The surface covered by the binder lay near the C-terminal end of the target, across short helical stretches and the loops beside them. That target was a SocA domain-containing protein from Mycoplasmoidales, annotated as a type II toxin-antitoxin system antitoxin, and the binder was a helical minibinder of 66 residues. All structures and binding effects described here were predicted by computer, not measured at the bench.

Target sequence (possibly one domain of the protein): MTKNTILLAKYLYSKGIDSSLRIQKILFFLRVEEKRNNFESGYFKPKDNFQAWIYGPVNVESFKYMQKYFNNDIEKEEILLLDDDLEKNKILIEEIDKIFGKYLEKYRYKAPSTLVDESHRNLSWINARGDLDKDESCNTYMKEDKSFIEFI

Starting binder: MNAKEIVKMVQEAFDEYGVKPKGLTLEELEKEAIRKGISEDKAESIMEVLKRQAKKMGLTVKELFK

Predicted complex (target, then binder):
């Protein structure tokens, strides 16, 4: 089985998280929960998962993948399934629920602006931004050291 | 993010915990943050952030909160 962050993004969509901004912020907080709780689910890479974008951390691969579906008129549920086999899709969702479900509940009902504000308090994001102005874009990867689980 | 924005963010966090930074050295501020309930790890991280911002602005940490 090939676990990846795109599958985790599709999982979040399947749970009703249907905006690019919310998906990306919640992905970030789920990785924070992994590091805080000392486990590796296999859905994230060992490093270089998030870039320090203007509106908070972004996993570029899942962002780009999901963008091609958010801009279409086609039914997103059919396109964004984790597996073409609907029974396997259900099983995958249940497996991810066991890993991330309790952590997802911490974030899933937060407003987009709240998620952005909280992600901006993350020390790894702040450090990666360095001297950039608040409206200046960058593609700098956030370090997943001690600063990654620390928030102002 | 510029240094003033980061210091403002830290001030907001201090307000949430009731930490009053005016007049304190970095060491005193860290102790006060811990006394007010900020974890030791978070307090240490915040102090390192403040040192970096003070250096960028050409100020001491005391001067950040005058």
């Amino acid at each position: 089985m090939t676990k990846n962050t795109i599958l985790l993004a599709k999982y979040l969509y399947s749970k009703g998280i249907d905006s690019s901004l919310r998906i990306q912020k919640i992905l970030f907080f789920l990785r924070v929960e992994e590091k805080r709780n000392n486990f590796e689910s296999g859905y994230f890479k060992p490093k270089d998962n998030f870039q320090a974008w203007i509106y908070g951390p972004v996993n570029v691969e899942s962002f780009k993948y999901m963008q091609k579906y958010f801009n279409n008129d086609i039914e997103k549920e059919e396109i964004l399934l984790l597996d073409d086999d609907l029974e396997k899709n259900k099983i995958l969702i249940e497996e991810i629920d066991k890993i991330f479900g309790k952590y997802l509940e911490k974030y899933r009902y937060k407003a987009p602006s709240t998620l952005v504000d909280e992600s901006h308090r993350n020390l790894s994001w702040i450090n990666a931004r360095g001297d950039l102005d608040k409206d200046e874009s960058c593609n700098t990867y956030m370090k997943e050291d001690k600063s990654f689980i620390e928030f102002i | 993010m510029n240094a003033k924005e980061i210091v403002k963010m830290v001030q907001e966090a201090f307000d949430e915990y009731g930490v009053k930074p005016k007049g304190l050295t970095l060491e005193e501020l860290e102790k006060e943050a811990i006394r007010k309930g900020i974890s030791e790890d978070k307090a240490e991280s915040i102090m390192e952030v403040l040192k970096r911002q003070a250096k960028k602005m050409g100020l001491t940490v005391k001067e950040l909160f005058k």

The starting binder could not be placed on the target with confidence. Each mutant was made from, and compared with, the best design so far, called the working design.

## Mutant 1: V49A

V49A left predicted binding essentially unchanged. It trimmed a hydrophobic side chain in the binder's third helix, but neither version docked reliably, so no contact could be assigned to either.

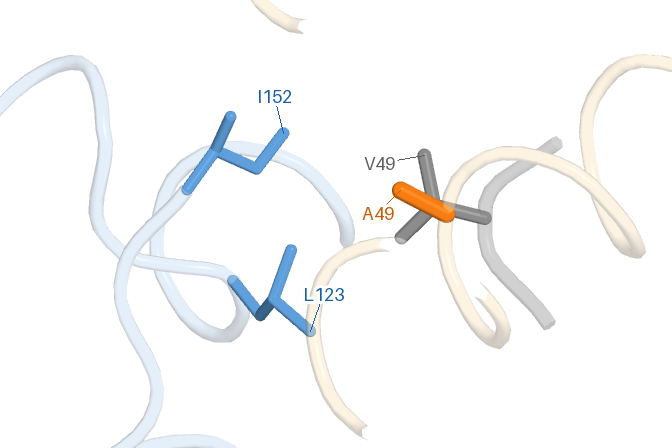
V49A near target Leu123 and Ile152, with the old side chain gray, the new one orange and target residues blue, as in all close-ups. The close-ups each come from a single predicted structure, whose polar contacts are dashed; the text follows the consensus of the predictions, so the two can differ.

## Mutant 2: E5N

E5N was predicted to weaken binding. The binder's first helix lost a negative charge, but with placement uncertain before and after, contacts offered no explanation.

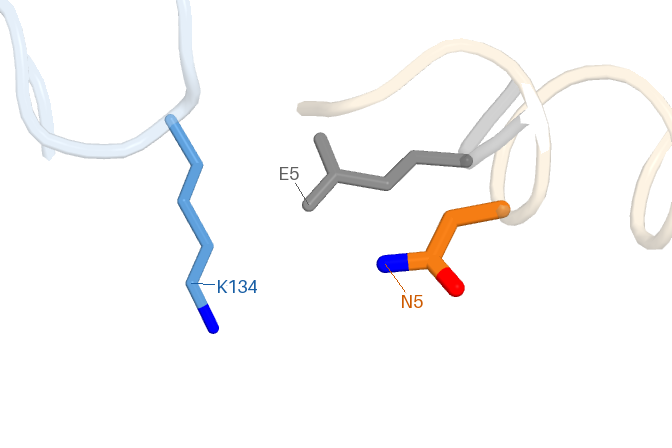
E5N beside target Lys134.

## Mutant 3: I6D

With I6D, predicted affinity decreased, and the binder still lacked a settled position. Aspartate is charged and a poor helix former, so substituting it for isoleucine may have unsettled the first helix.

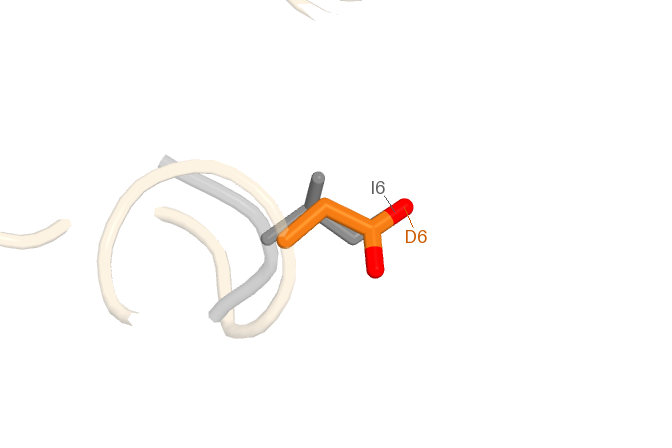
I6D, with the old binder laid onto the new pose and no target residue close enough to draw.

## Mutant 4: S45D

S45D underperformed in silico. A small, neutral side chain in the third helix became an acid, and neither model was dependable enough to show what it met.

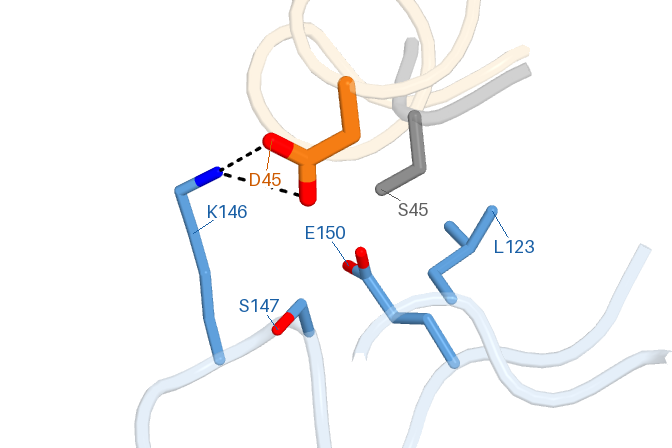
S45D with target Leu123, Lys146, Ser147 and Glu150.

## Mutant 5: E44Y

Predicted binding was reduced by E44Y. This exchanged a charge in the third helix for an aromatic ring. Docking remained ambiguous, leaving the cause open.

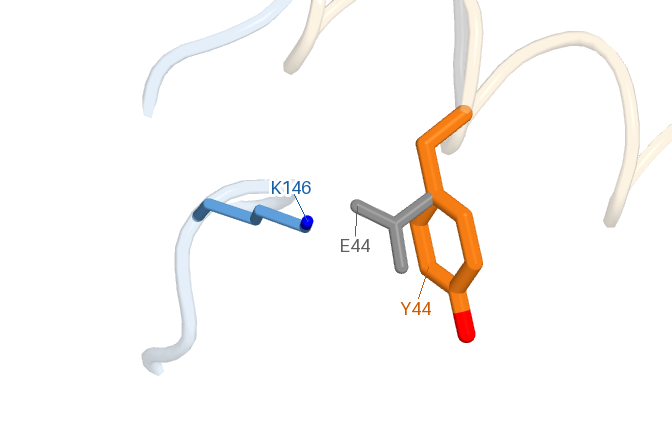
E44Y near target Lys146, with the old binder laid onto the new pose.

## Mutant 6: A13W

A13W lowered predicted affinity. Tryptophan needs far more room than alanine, so crowding around the first helix was plausible, though no trustworthy placement confirmed it.

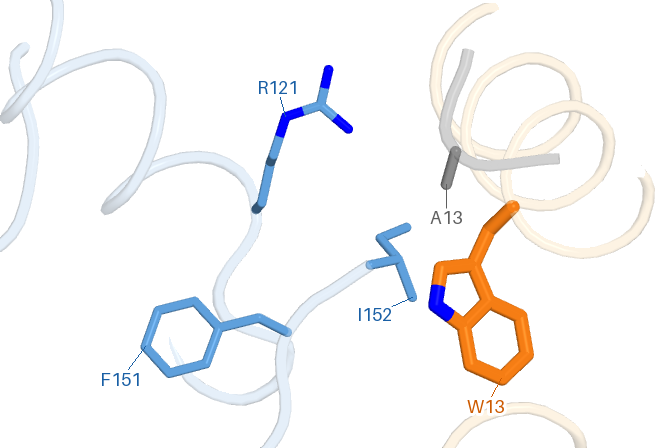
A13W with target Arg121, Phe151 and Ile152.

## Mutant 7: S45F

S45F made no appreciable difference to predicted binding. Whereas serine had no reliable contacts, the phenylalanine rested against target Leu123, Lys146 and Ser147. A plausible contact was therefore not enough, and the starting sequence remained the working design.

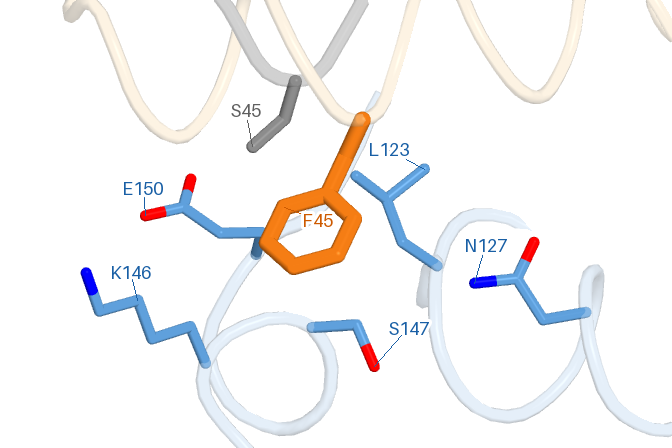
S45F among target Leu123, Asn127, Lys146, Ser147 and Glu150.

## Mutant 8: M9D

M9D was predicted to weaken binding. Another hydrophobic side chain in the first helix became an acid, which would be costly to bury, but the models were too uncertain to establish that cause.

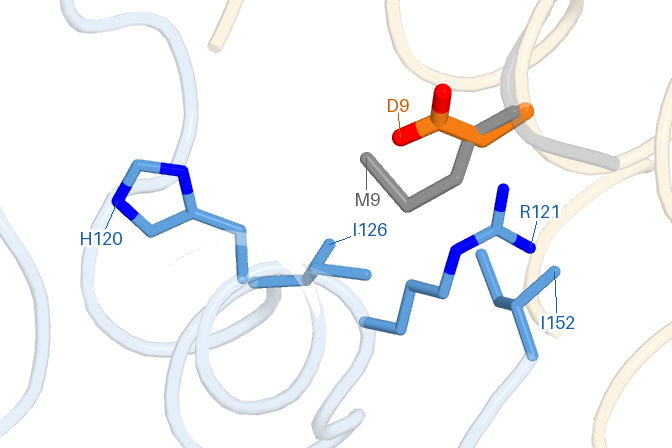
M9D with target His120, Arg121, Ile126 and Ile152.

## Mutant 9: I6L

Predicted affinity held about level with I6L, and the mutation was not kept. The original isoleucine had no dependable placement, while leucine just grazed target Ile126 and Ile152. Together with I6D, this suggested that hydrophobic character mattered more here than exact shape.

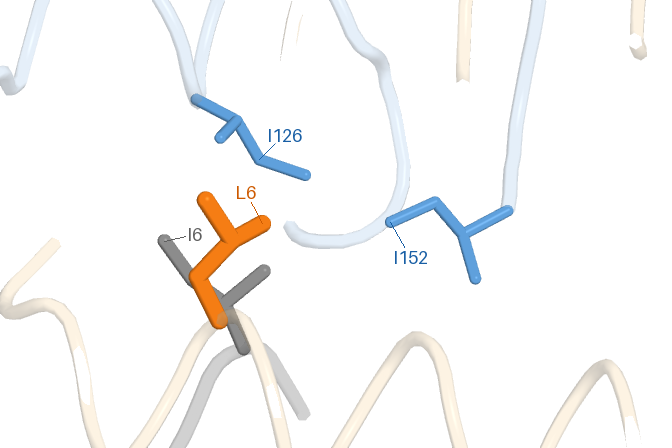
I6L near target Ile126 and Ile152.

## Mutant 10: E16I

E16I left predicted binding unchanged. Replacing an acid in the first helix with a hydrophobic residue did nothing to resolve where the binder sat.

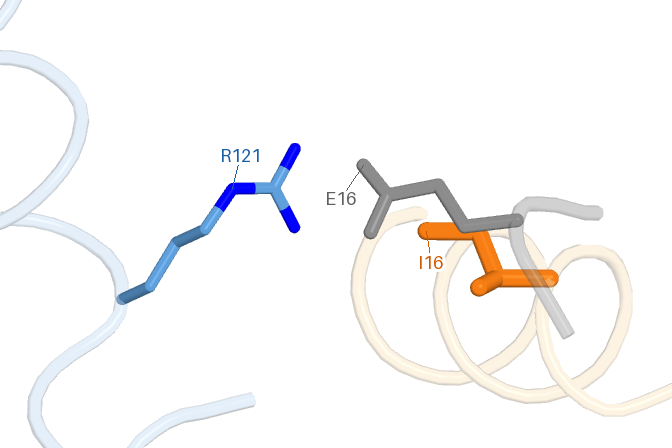
E16I near target Arg121.

## Mutant 11: K42R

K42R outperformed the working design in silico and replaced it. Lysine at this third-helix position had no reliable contacts. Arginine lay against Ile152, the last residue of the target chain, and hydrogen-bonded to its backbone. Both side chains are positive, so the gain probably came from arginine's broad guanidinium group, which is well suited to donating hydrogen bonds to backbone oxygens. That apparently outweighed the nearby positive charge of target Arg121.

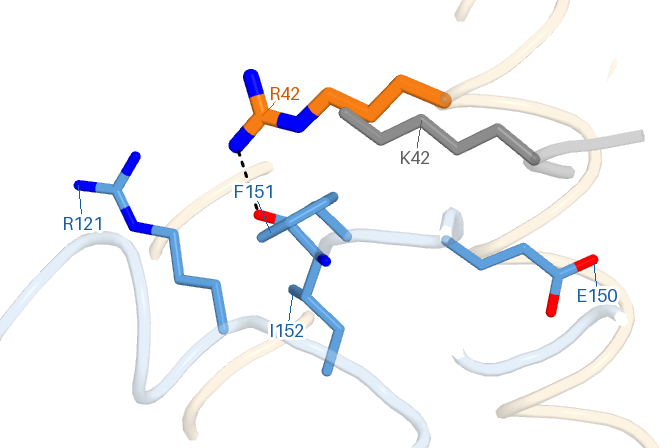
K42R with target Arg121, Glu150, Phe151 and Ile152.

## Mutant 12: A13I

Predicted affinity decreased with A13I. Binder Ala13 had lightly brushed target Ile152, whereas with isoleucine the binder could no longer be positioned confidently. Since tryptophan had also fared worse, this spot seemed to have room only for a small side chain.

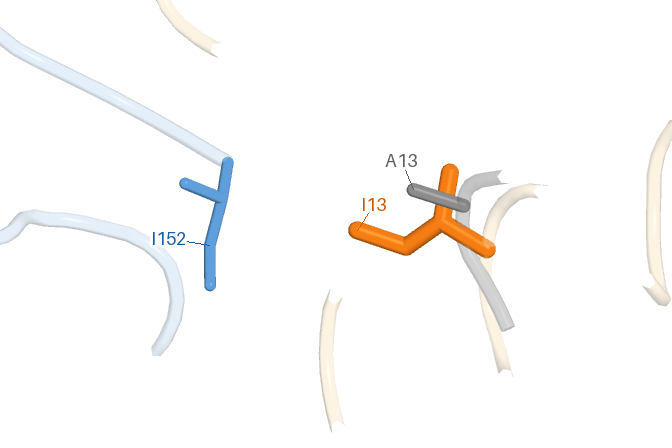
A13I beside target Ile152.

## Mutant 13: R42W

R42W reduced predicted binding. Arginine's backbone hydrogen bond and packing with target Ile152 gave way to an uncertain placement. Tryptophan removed the like-charge pairing with target Arg121, but its rigid ring presumably could not reproduce arginine's reach and hydrogen bonding.

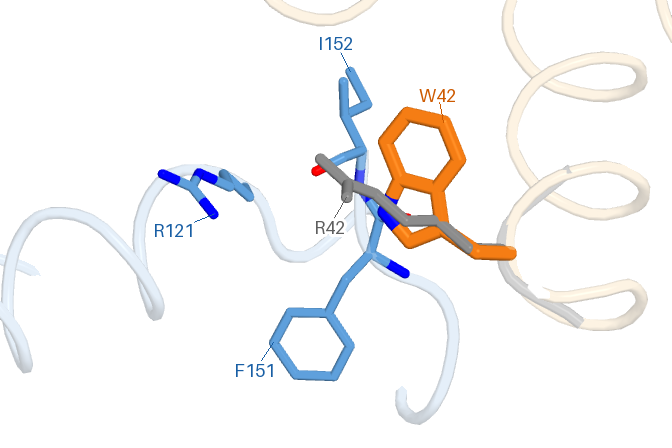
R42W laid onto the earlier design's pose, with target Arg121, Phe151 and Ile152.

## Mutant 14: S45L

S45L greatly improved predicted binding and joined K42R in the working design. Binder Ser45 had touched only target Glu150. Leucine kept that contact and also nestled against Leu123, Lys146 and Ser147, while elsewhere binder Met1 came to rest on target His120.

Leucine probably filled a shallow site formed by Leu123 and the carbon portions of its polar neighbors, and it also favors a helix more than serine does. Phenylalanine had brought no gain here, perhaps because of its shape, although it was tested before Arg42 was present.

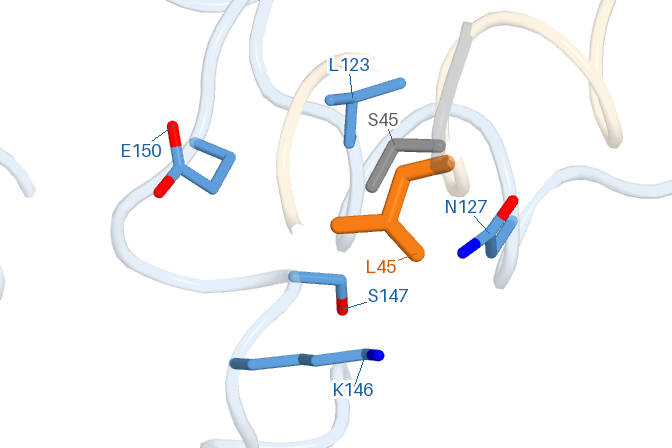
S45L among target Leu123, Asn127, Lys146, Ser147 and Glu150, with the old binder laid onto the new pose.

## Mutant 15: L45E

With L45E, predicted affinity fell sharply. Glutamate retained leucine's contacts with target Ser147 and Glu150 but lost those with Leu123 and Lys146. Binder Val49 now met Leu123, which did not compensate. As with S45D, an acid appeared unsuitable here, likely because it offered little hydrophobic surface and put negative charge near target Glu150.

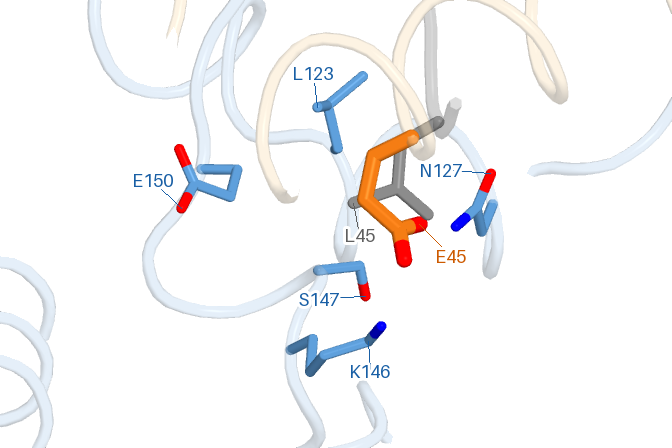
L45E among target Leu123, Asn127, Lys146, Ser147 and Glu150.

## Mutant 16: K56R

K56R was predicted to strengthen binding and was carried forward. In the binder's third helix, Lys56 had only skimmed Asp131 in a target loop. Arginine leaned on that residue, formed a salt bridge with it and hydrogen-bonded to its backbone. The ability to engage both side chain and backbone probably explained its advantage. Elsewhere, binder Met1 gained a backbone-to-backbone hydrogen bond with target Leu132, and binder Asp41 lost its packing against target Lys146.

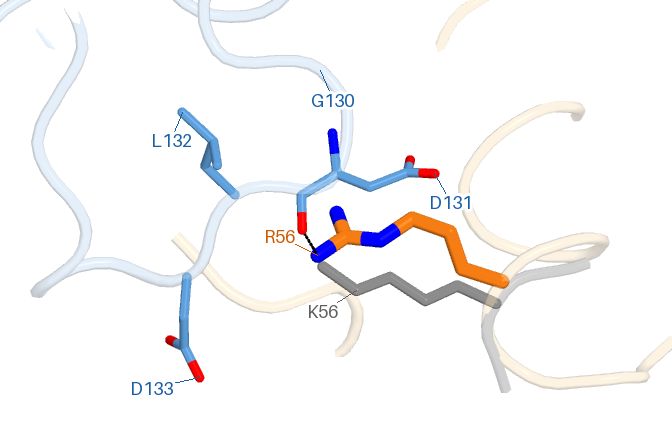
K56R with target Gly130, Asp131, Leu132 and Asp133.

## Mutant 17: R42D

R42D underperformed by a wide margin in silico. Arg42 had been hydrogen-bonding to the backbone of target Phe151 and Ile152, and with aspartate the binder lost its well-defined position. Aspartate is short and cannot ordinarily donate side-chain hydrogen bonds. Although its charge might have suited target Arg121, the results with lysine, tryptophan and aspartate all suggested that arginine's hold on the backbone mattered more.

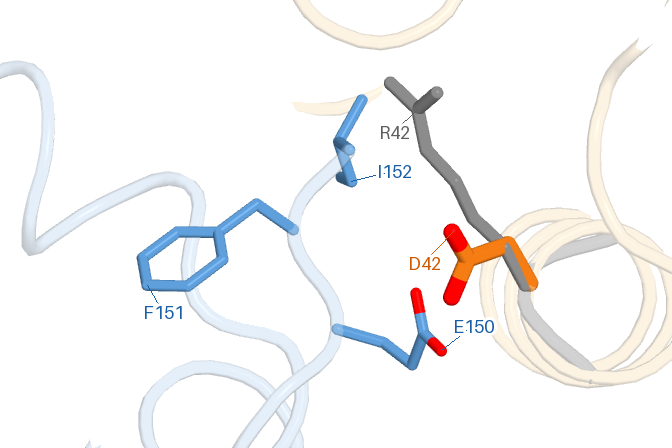
R42D laid onto the earlier design's pose, with target Glu150, Phe151 and Ile152.

## What the predictions favored

The best design overall was K42R+S45L+K56R. It far outperformed the starting binder in silico, and its interface was modelled with confidence.

Final binder: MNAKEIVKMVQEAFDEYGVKPKGLTLEELEKEAIRKGISEDRAELIMEVLKRQAKRMGLTVKELFK

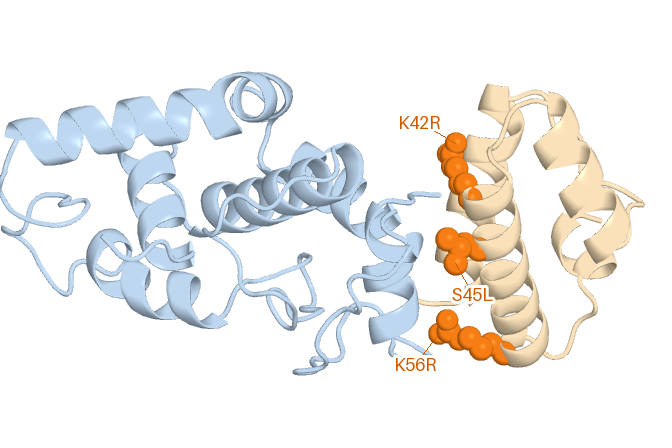
The final complex, with the target pale blue, the binder pale orange and side chains that differ from the start as orange spheres.

The predictions favored a third helix carrying a hydrophobic anchor flanked by arginines. Leucine suited binder position 45, against target Leu123, Lys146, Ser147 and Glu150. Arginine served at position 42 to bond with the backbone of target Phe151 and Ile152, and at position 56 to engage target Asp131. At both sites it outdid lysine despite having the same charge.

Hydrophobic contacts filled out the modelled interface. Binder Met9, Val10, Ala13 and Ile46 gathered around target Ile152, binder Val49 met target Ile126, and binder Met1 lay on target His120 and Trp125. Salt bridges joined binder Glu5 to target Lys134, binder Asp41 and Glu44 to target Lys146, and binder Arg52 to target Asp131. In hindsight, these contacts may explain the losses with E5N, E44Y and M9D, though several of the other positions were never tested.

On this target, the predictions argued for keeping the acids at binder positions 5 and 44, the methionine at 9 and a hydrophobic residue at 6. They argued against acids at 6, 9, 42 and 45, tryptophan at 42, and bulky replacements for the alanine at 13.